# A nanobody against a phage head-tail connector protein

A tyrosine, next to a phenylalanine on a short helix, lay at the centre of the site studied on the head-tail connector protein of unclassified Caudoviricetes. All structures were computed, and every change in binding reflects a model's judgment of the interface, not a measurement.

Target: MNTLAPISLKDAKIHLKIDDDDDVEDAYIQGLILASEDFCEGRIFRTFDDVFTQYGHLPPVLKSYVLVVMTEMHQNRQLNSERQIHPNPFYERLIDKYIDYSKGC

Starting nanobody: EVQLVESGGGLVQAGDSLRLSCTASGRSISEFTVAWFRQAPGKEREFVSVIFFIDDAIDYADSVRGRFSISADSAKNTVYLQMNSLKPEDTAVYYCAVVRTLSSSSSSDDDDSTHWGQGTQVTVSS

Here is the predicted structure of the unmutated complex.
Amino acid sequence: MNTLAPISLKDAKIHLKIDDDDDVEDAYIQGLILASEDFCEGRIFRTFDDVFTQYGHLPPVLKSYVLVVMTEMHQNRQLNSERQIHPNPFYERLIDKYIDYSKGC
Amino acid sequence: EVQLVESGGGLVQAGDSLRLSCTASGRSISEFTVAWFRQAPGKEREFVSVIFFIDDAIDYADSVRGRFSISADSAKNTVYLQMNSLKPEDTAVYYCAVVRTLSSSSSSDDDDSTHWGQGTQVTVSS
Repeated sequence: MNTLAPISLKDAKIHLKIDDDDDVEDAYIQGLILASEDFCEGRIFRTFDDVFTQYGHLPPVLKSYVLVVMTEMHQNRQLNSERQIHPNPFYERLIDKYIDYSKGC
Repeated sequence: EVQLVESGGGLVQAGDSLRLSCTASGRSISEFTVAWFRQAPGKEREFVSVIFFIDDAIDYADSVRGRFSISADSAKNTVYLQMNSLKPEDTAVYYCAVVRTLSSSSSSDDDDSTHWGQGTQVTVSS
């Protein structure tokens, strides 16, 4: 379980351009936040808590990565839910120094 | 479809500065995450700098941190890379790319998640 949550529901709605008092999708967005955090942790093979322990903070690039993943998942649900979604391999170069290679074999 | 044109490369002396530009057409550059990469002869393409328009966050490779600066002018649909205190090891072809974090294709030939410019050569002589 990830105890460090880099994105709150309020922050997510700001980035998705949803008014704070428009709560129609709150449960869905909370699920997207969790899915996006799990997705990004899966790419580095470690929890954000572990990264925070190593560096003393969550690196901004990982927060931004979670934000763009969440936004793209939200867009894909609204545009075309039939598409397969898989990580852009190019992002692996951005996040390489945070990857735990002992677990990624 | 987005088209990218890099410019501003050239031959300079160590210690000089250059500013690279990456201008997009077809779509707004702020729809994407925009990154600079470089590739020296015989080496793999390596990350240089990124700007995340979603939250305006910026990051740099450790080898250029403190010397290079990324910025954007949304009105001109352009991202810049200001390169100061250039070193011979900065010699490379510099590419800008617009990237998405996810691909909606099962094939690399259909991958619409990354689009590269043609590159601009930067040569730093000692």

Numbering runs sequentially along each chain, not by an antibody scheme. Each mutant was made from, and compared with, the best design so far, called the template.

At the start, the binder's CDR1, CDR3 and framework surrounded target F90 and Y91. CDR2 lay along the helix bearing target S64, L67 and V68, while CDR3 reached target E72 and the loop from I85 to N88.

## The CDR2 and CDR3 loops

With I54->N and S104->D, affinity was estimated to be far lower than the template's. Binder I54 had rested against target H15, L67, V68 and T71, and S104 had hydrogen-bonded to target R83. The mutant could not be placed reliably. Asparagine may suit that largely nonpolar patch poorly, but neither change was tested alone.

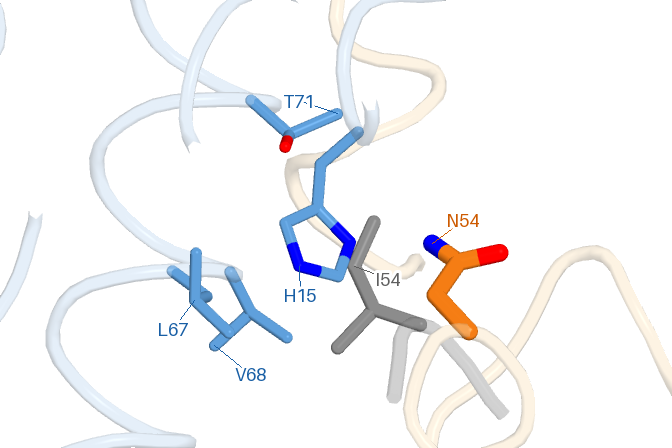
I54->N laid onto the template's pose near target H15, L67, V68 and T71, with the old side chain gray, the new one orange and target residues blue. The close-ups each come from a single predicted structure, whose polar contacts are dashed; the discussion ignores those that don't recur across predictions.

The predicted effect of A57->I, V99->S, S106->E and S107->G was favorable, and this mutant became the template. Binder I57 reached target P60, where alanine had only grazed S64. S99 kept valine's contacts with target F90 and Y91 and added a hydrogen bond to N88, while binder R100 lost its backbone bond to that residue. Positions 106 and 107 had no lasting contact before or after, so the longer I57 and the S99 hydroxyl were the likelier contributors.

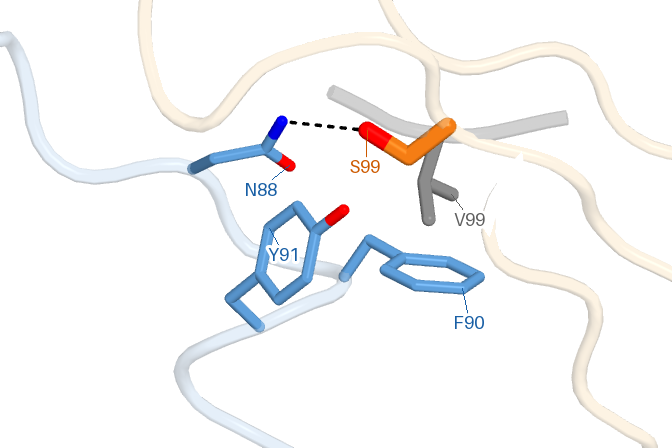
V99->S beside target N88, F90 and Y91.

The mutant carrying V50->R, F52->T, R100->E and L102->I was modelled to bind far less strongly, with no dependable pose. Binder V50 had touched target L94, and F52 had covered V61, S64 and V68. In CDR3, R100 had brushed target Y91, and L102 had sat among F39, Y65, V69, I85 and Y91. Placing a charge against leucine while removing an aromatic ring could have undermined the nonpolar contact.

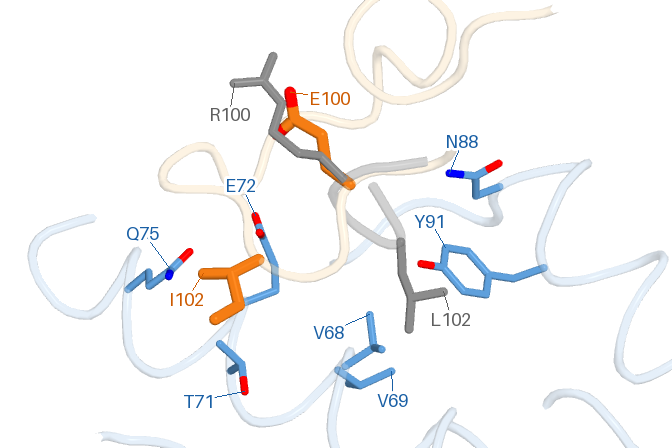
L102->I and R100->E laid onto the template's pose near target V68, E72 and Y91.

Predicted affinity was severely compromised by I57->Y and L102->Q. No convincing complex emerged. Tyrosine may have been too bulky beside target P60, or glutamine too polar for the hydrophobic pocket that binder L102 had occupied.

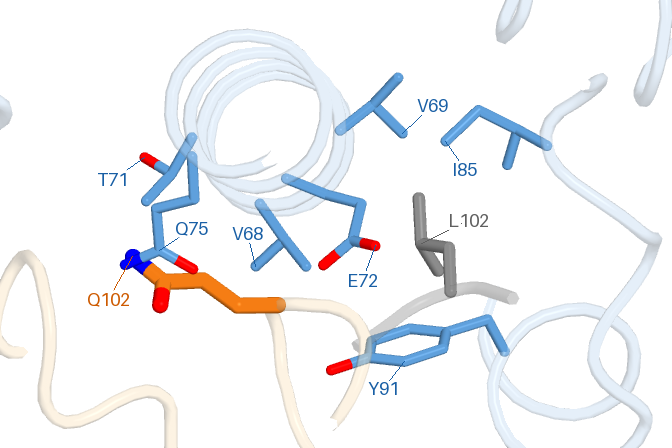
L102->Q laid onto the template's pose near target V69, E72, I85 and Y91.

For V50->Y with S103->T, estimated affinity fell far below the template's. Binder V50 had met target L94 and S103 had lain against H86, but the mutant's placement was uncertain. A large ring may not fit where valine did.

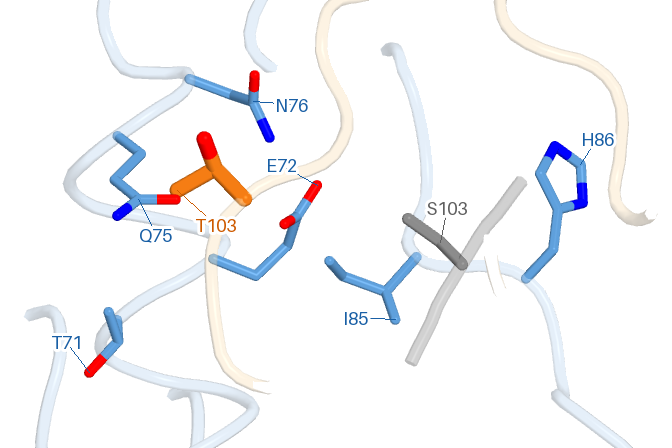
S103->T laid onto the template's pose near target E72, I85 and H86.

The computed effect of V50->W and L102->I was strongly detrimental, again without a trustworthy pose. Isoleucine kept position 102 hydrophobic, whereas tryptophan added much bulk opposite target L94. Every larger residue at binder position 50 had now accompanied a collapse, suggesting little room there.

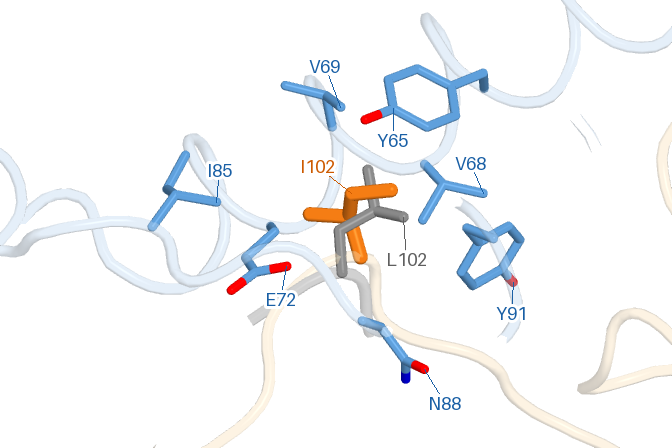
L102->I among target Y65, V68, V69 and Y91.

## Around target N88 and F90

With F52->Y, S99->D, S103->N and T114->D, the nanobody was predicted to bind far more weakly and could not be positioned with confidence. Binder S99 and T114 had both hydrogen-bonded to target N88 while touching F90, so two carboxylates beside that ring were plausibly costly. The changes facing target V61 and H86, at binder positions 52 and 103, may also have mattered.

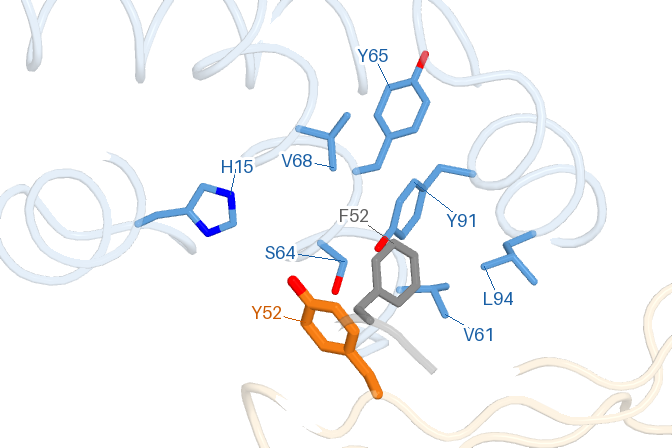
F52->Y near target V61, S64, V68 and Y91.

Modelled affinity was badly compromised by D59->E, S99->W, L102->V and S103->A. The complex was too uncertain to interpret. Tryptophan probably crowded target F90 and Y91 and could not mimic serine's bond to N88, while valine offered the pocket less surface. Binder D59 and S103 had touched target V61 and H86, respectively.

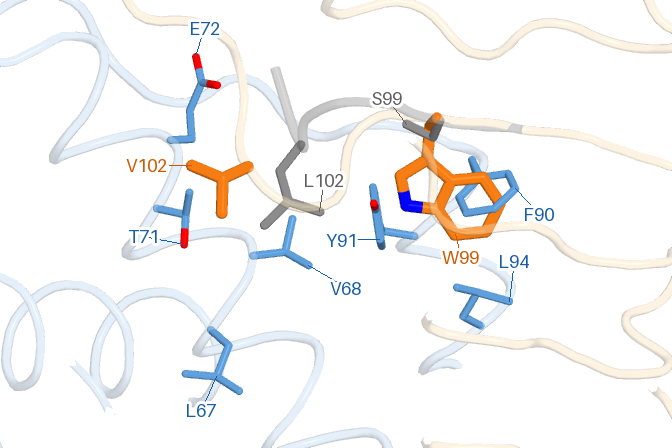
L102->V and S99->W laid onto the template's pose near target V68, F90 and Y91.

## The helix from target S64 to E72

The affinity of the D55->N, S103->T mutant was estimated to be lower than the template's. Binder N55 preserved aspartate's hydrogen bond to target S64 and its contact with L67. T103 leaned on target I85, where serine had met H86. That shift was the visible difference, hinting that a branched residue fitted this loop less well.

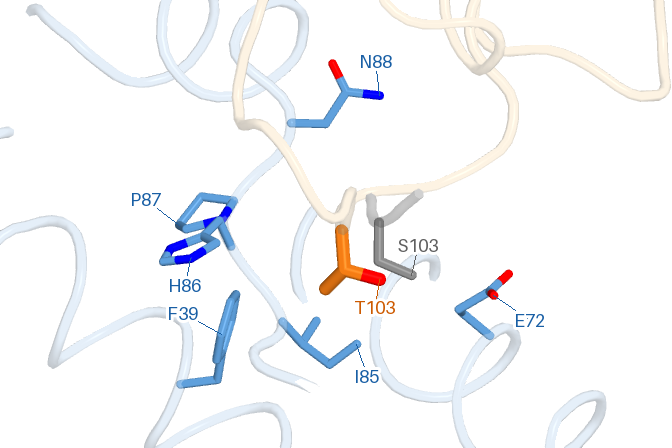
S103->T near target E72, I85 and H86.

Pairing D55->N with L102->I had a favorable predicted effect, giving a new template. Binder N55 again kept its contacts. I102 gave up target F39 and I85, retained Y65, V69 and Y91, and gained V68, along with backbone hydrogen bonds to E72 and N88. The backbone of binder S103 also bonded to target E72. Branching near the backbone may have seated the loop better, which would point to position 50 or other accompanying changes in the earlier I102 mutants.

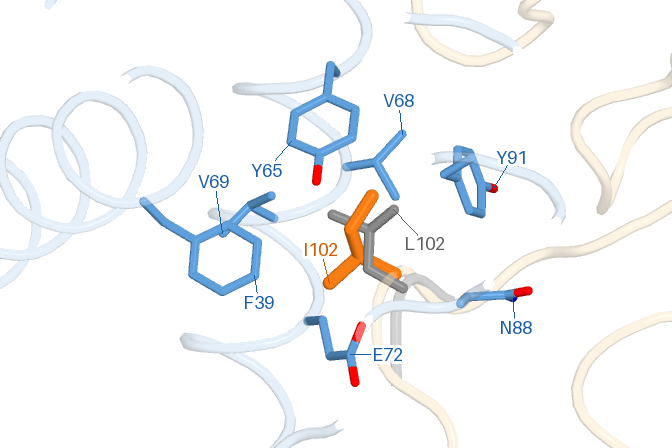
L102->I among target Y65, V68, V69, E72, N88 and Y91.

The T33->S, A35->Q, D59->W and T101->L mutant was expected to bind far less strongly and had no credible pose. Binder T33 had hydrogen-bonded to target Y91 and, like A35, touched F90. D59 had met target V61, and the T101 backbone had bonded to N88. Enlarging three of these residues may have overfilled a close-fitting surface.

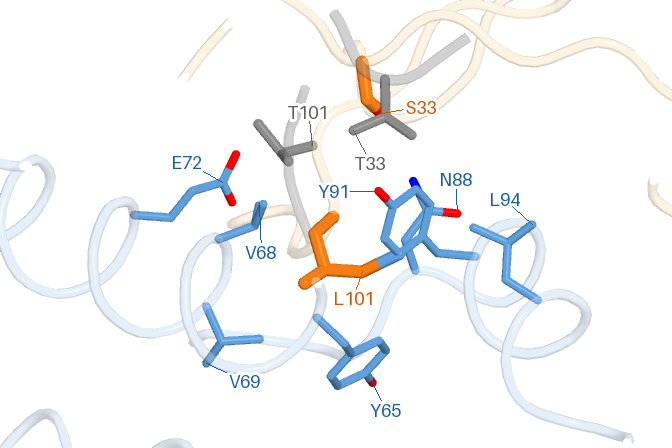
T101->L and T33->S near target V68, N88 and Y91.

Computed affinity was heavily compromised by N55->Y, R100->W, T101->S and S113->A, and the pose was unresolved. The changes removed the side chains bonding to target S64, from binder N55, and to N88, from S113. They also altered the CDR3 stretch beside target Y91, so no single cause stood out.

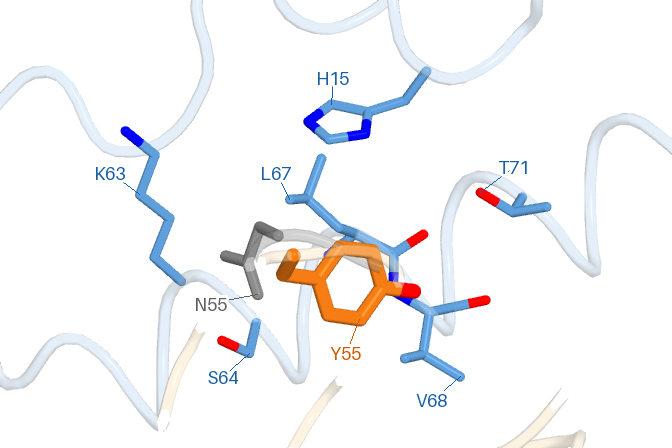
N55->Y laid onto the template's pose near target H15, S64 and L67.

## CDR3 along the H86 loop

With A35->I, R100->W, T101->W and T114->F, estimated affinity was far below the template's. No reliable arrangement was found. Binder A35 and T114 had flanked target F90, and phenylalanine could not supply threonine's hydrogen bond to N88. Adjacent tryptophans may also have distorted CDR3.

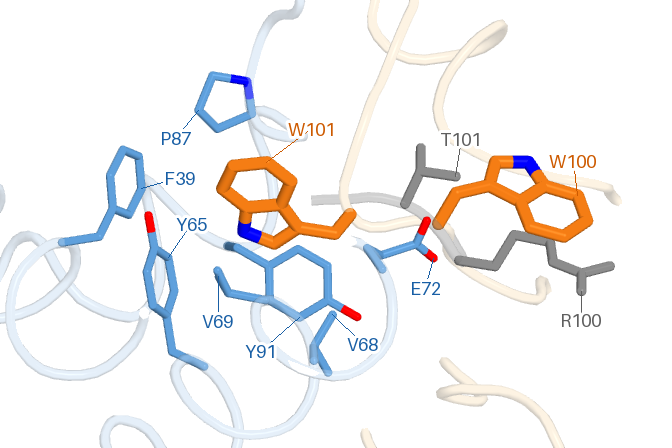
T101->W and R100->W near target Y65, V68, E72 and Y91.

The modelled effect of I57->A, R100->P, I102->L and G107->S was sharply detrimental. Binder A57 only skimmed target P60, and S107 lost glycine's faint contact with the H86 loop. P100 gained a backbone bond to target Y91, but binder S99 and T101 lost theirs to Y91 and N88. L102 left the pocket and merely grazed target Q75, perhaps because proline reshaped CDR3.

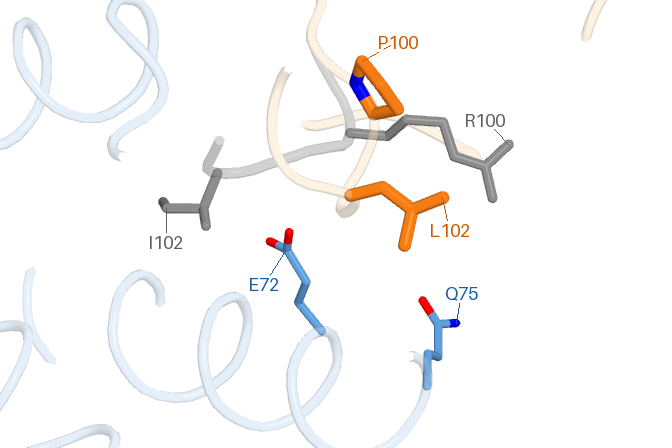
I102->L and R100->P near target E72 and Q75, with the old binder laid onto the new pose.

The S104->Q, G107->F, S108->M and T114->W mutant was predicted to bind much less strongly. Binder Q104 kept the backbone bond to target H86 but lost contact with N88, and neither F107 nor M108 found a steady partner. W114 still touched target F90, but both it and binder S113 lacked the former hydrogen bonds to N88. Added hydrophobic bulk apparently did not make up for them.

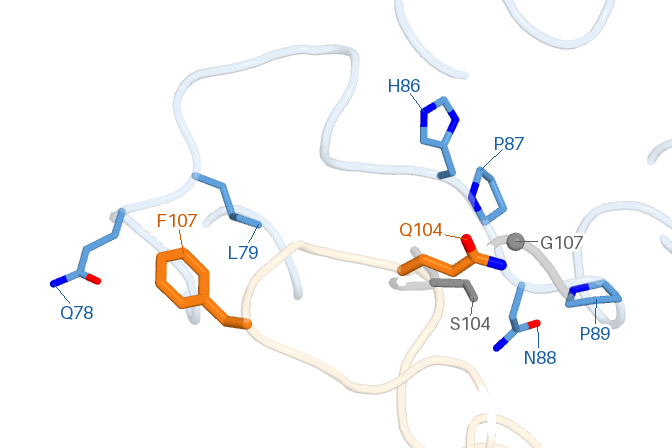
S104->Q and G107->F near target H86, P87, N88 and P89.

Predicted affinity was compromised by I102->L and E106->T. Binder L102 kept the backbone bond to target E72 but moved toward I85, losing Y65, V68, V69, Y91 and the bond to N88. Position 106 lost only a glancing contact with target H86, so this result supported isoleucine at 102.

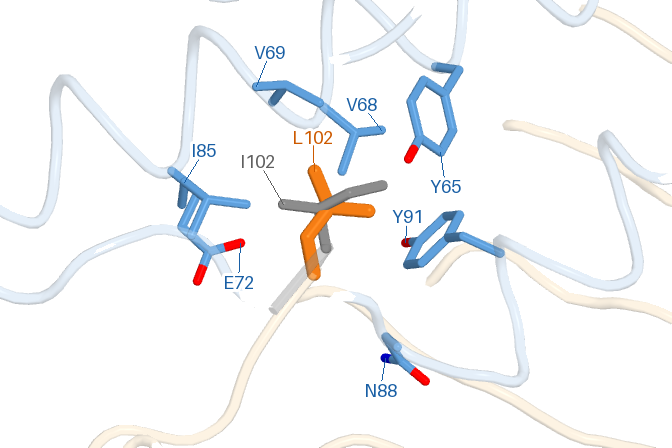
I102->L near target Y65, V69, E72, I85 and Y91.

For D59->N with S104->K, affinity was estimated to be lower than the template's. Binder N59 touched target V61 as aspartate had. K104 retained the backbone bond to target H86 but lost serine's contact with N88, suggesting that a long side chain could not tuck in there.

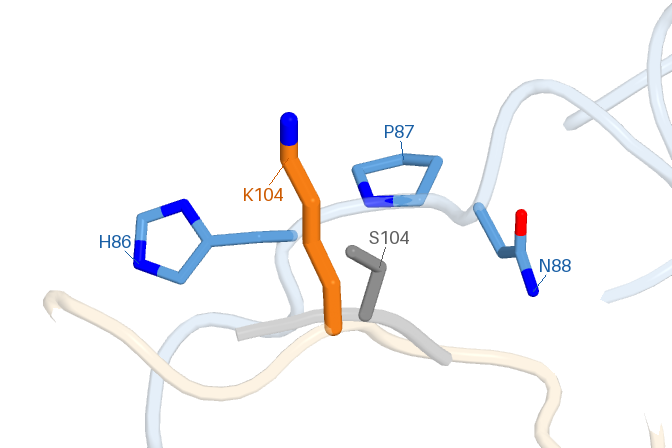
S104->K beside target H86, P87 and N88.

## CDR1 and CDR3 against target F90

The computed effect of A35->V and S104->L was markedly detrimental. Binder V35 still met target F90, and framework R45 gained a backbone bond with target R93. L104, like glutamine and lysine, kept the bond to target H86 while losing N88, and binder S113 lost its N88 bond too. Weaker contact with that asparagine was a plausible cause, though valine may also have crowded F90.

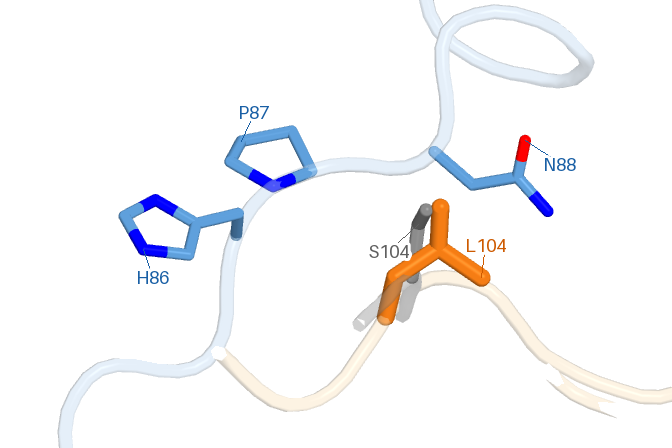
S104->L beside target H86, P87 and N88.

The A35->S, V98->L mutant was modelled to bind more strongly and became the template. Binder S35 touched target F90 as alanine had, and L98, like valine, only brushed it. The contacts did not explain the gain.

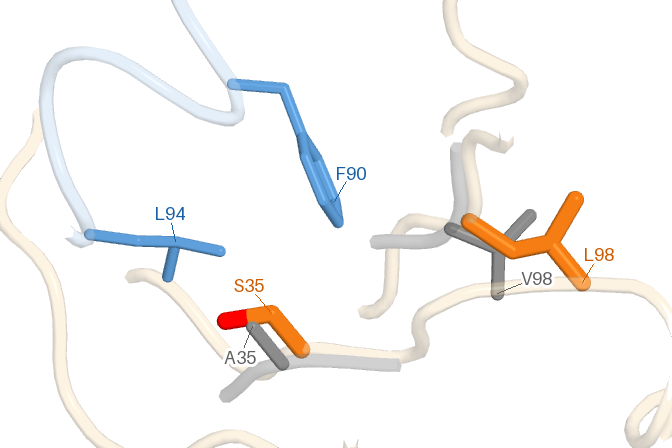
A35->S and V98->L near target F90 and L94.

## The whole interface

That mutant was the best overall, predicted to bind far better than the start, with moderate confidence in its interface. It carried A35->S, D55->N, A57->I, V98->L, V99->S, L102->I, S106->E and S107->G.

Final nanobody: EVQLVESGGGLVQAGDSLRLSCTASGRSISEFTVSWFRQAPGKEREFVSVIFFINDIIDYADSVRGRFSISADSAKNTVYLQMNSLKPEDTAVYYCALSRTISSSEGSDDDDSTHWGQGTQVTVSS

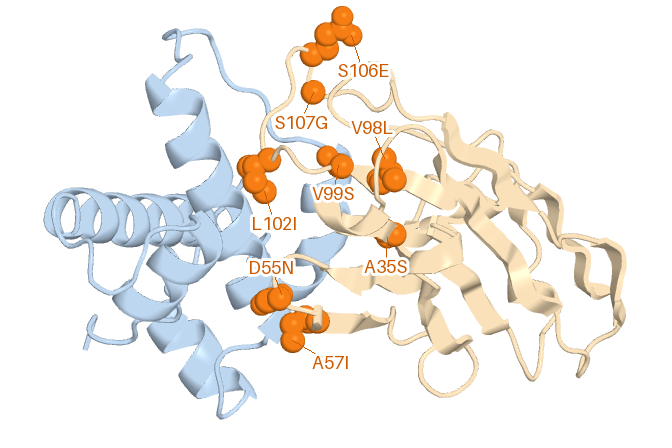
The final complex, with the target pale blue, the binder pale orange and side chains that differ from the start as orange spheres.

The predictions favored enclosing target F90 and Y91 with small binder residues, T33, S35 and S99, backed by the rings of F37 and F52. Target N88 was best served by short hydroxyl side chains at binder 99, 104, 113 and 114, and by the CDR3 backbone, which also bonded to target H86 and E72. The pocket formed by target Y65, V69 and Y91 preferred isoleucine at binder 102.

In CDR2, the favored design kept a compact V50 against target L94, hydrophobic I54 against L67 and V68, I57 against P60, and a short hydrogen-bonding residue at 55 for S64. At the rim, binder D62 and D109 formed salt bridges with target K97 and R93.

Although changes were never tested singly, the predictions argued against enlarging binder positions 50 and 104, putting bulk or charge at 99 and 114, placing large residues at 35, or trading hydrogen bonds to target N88 for hydrophobic surface.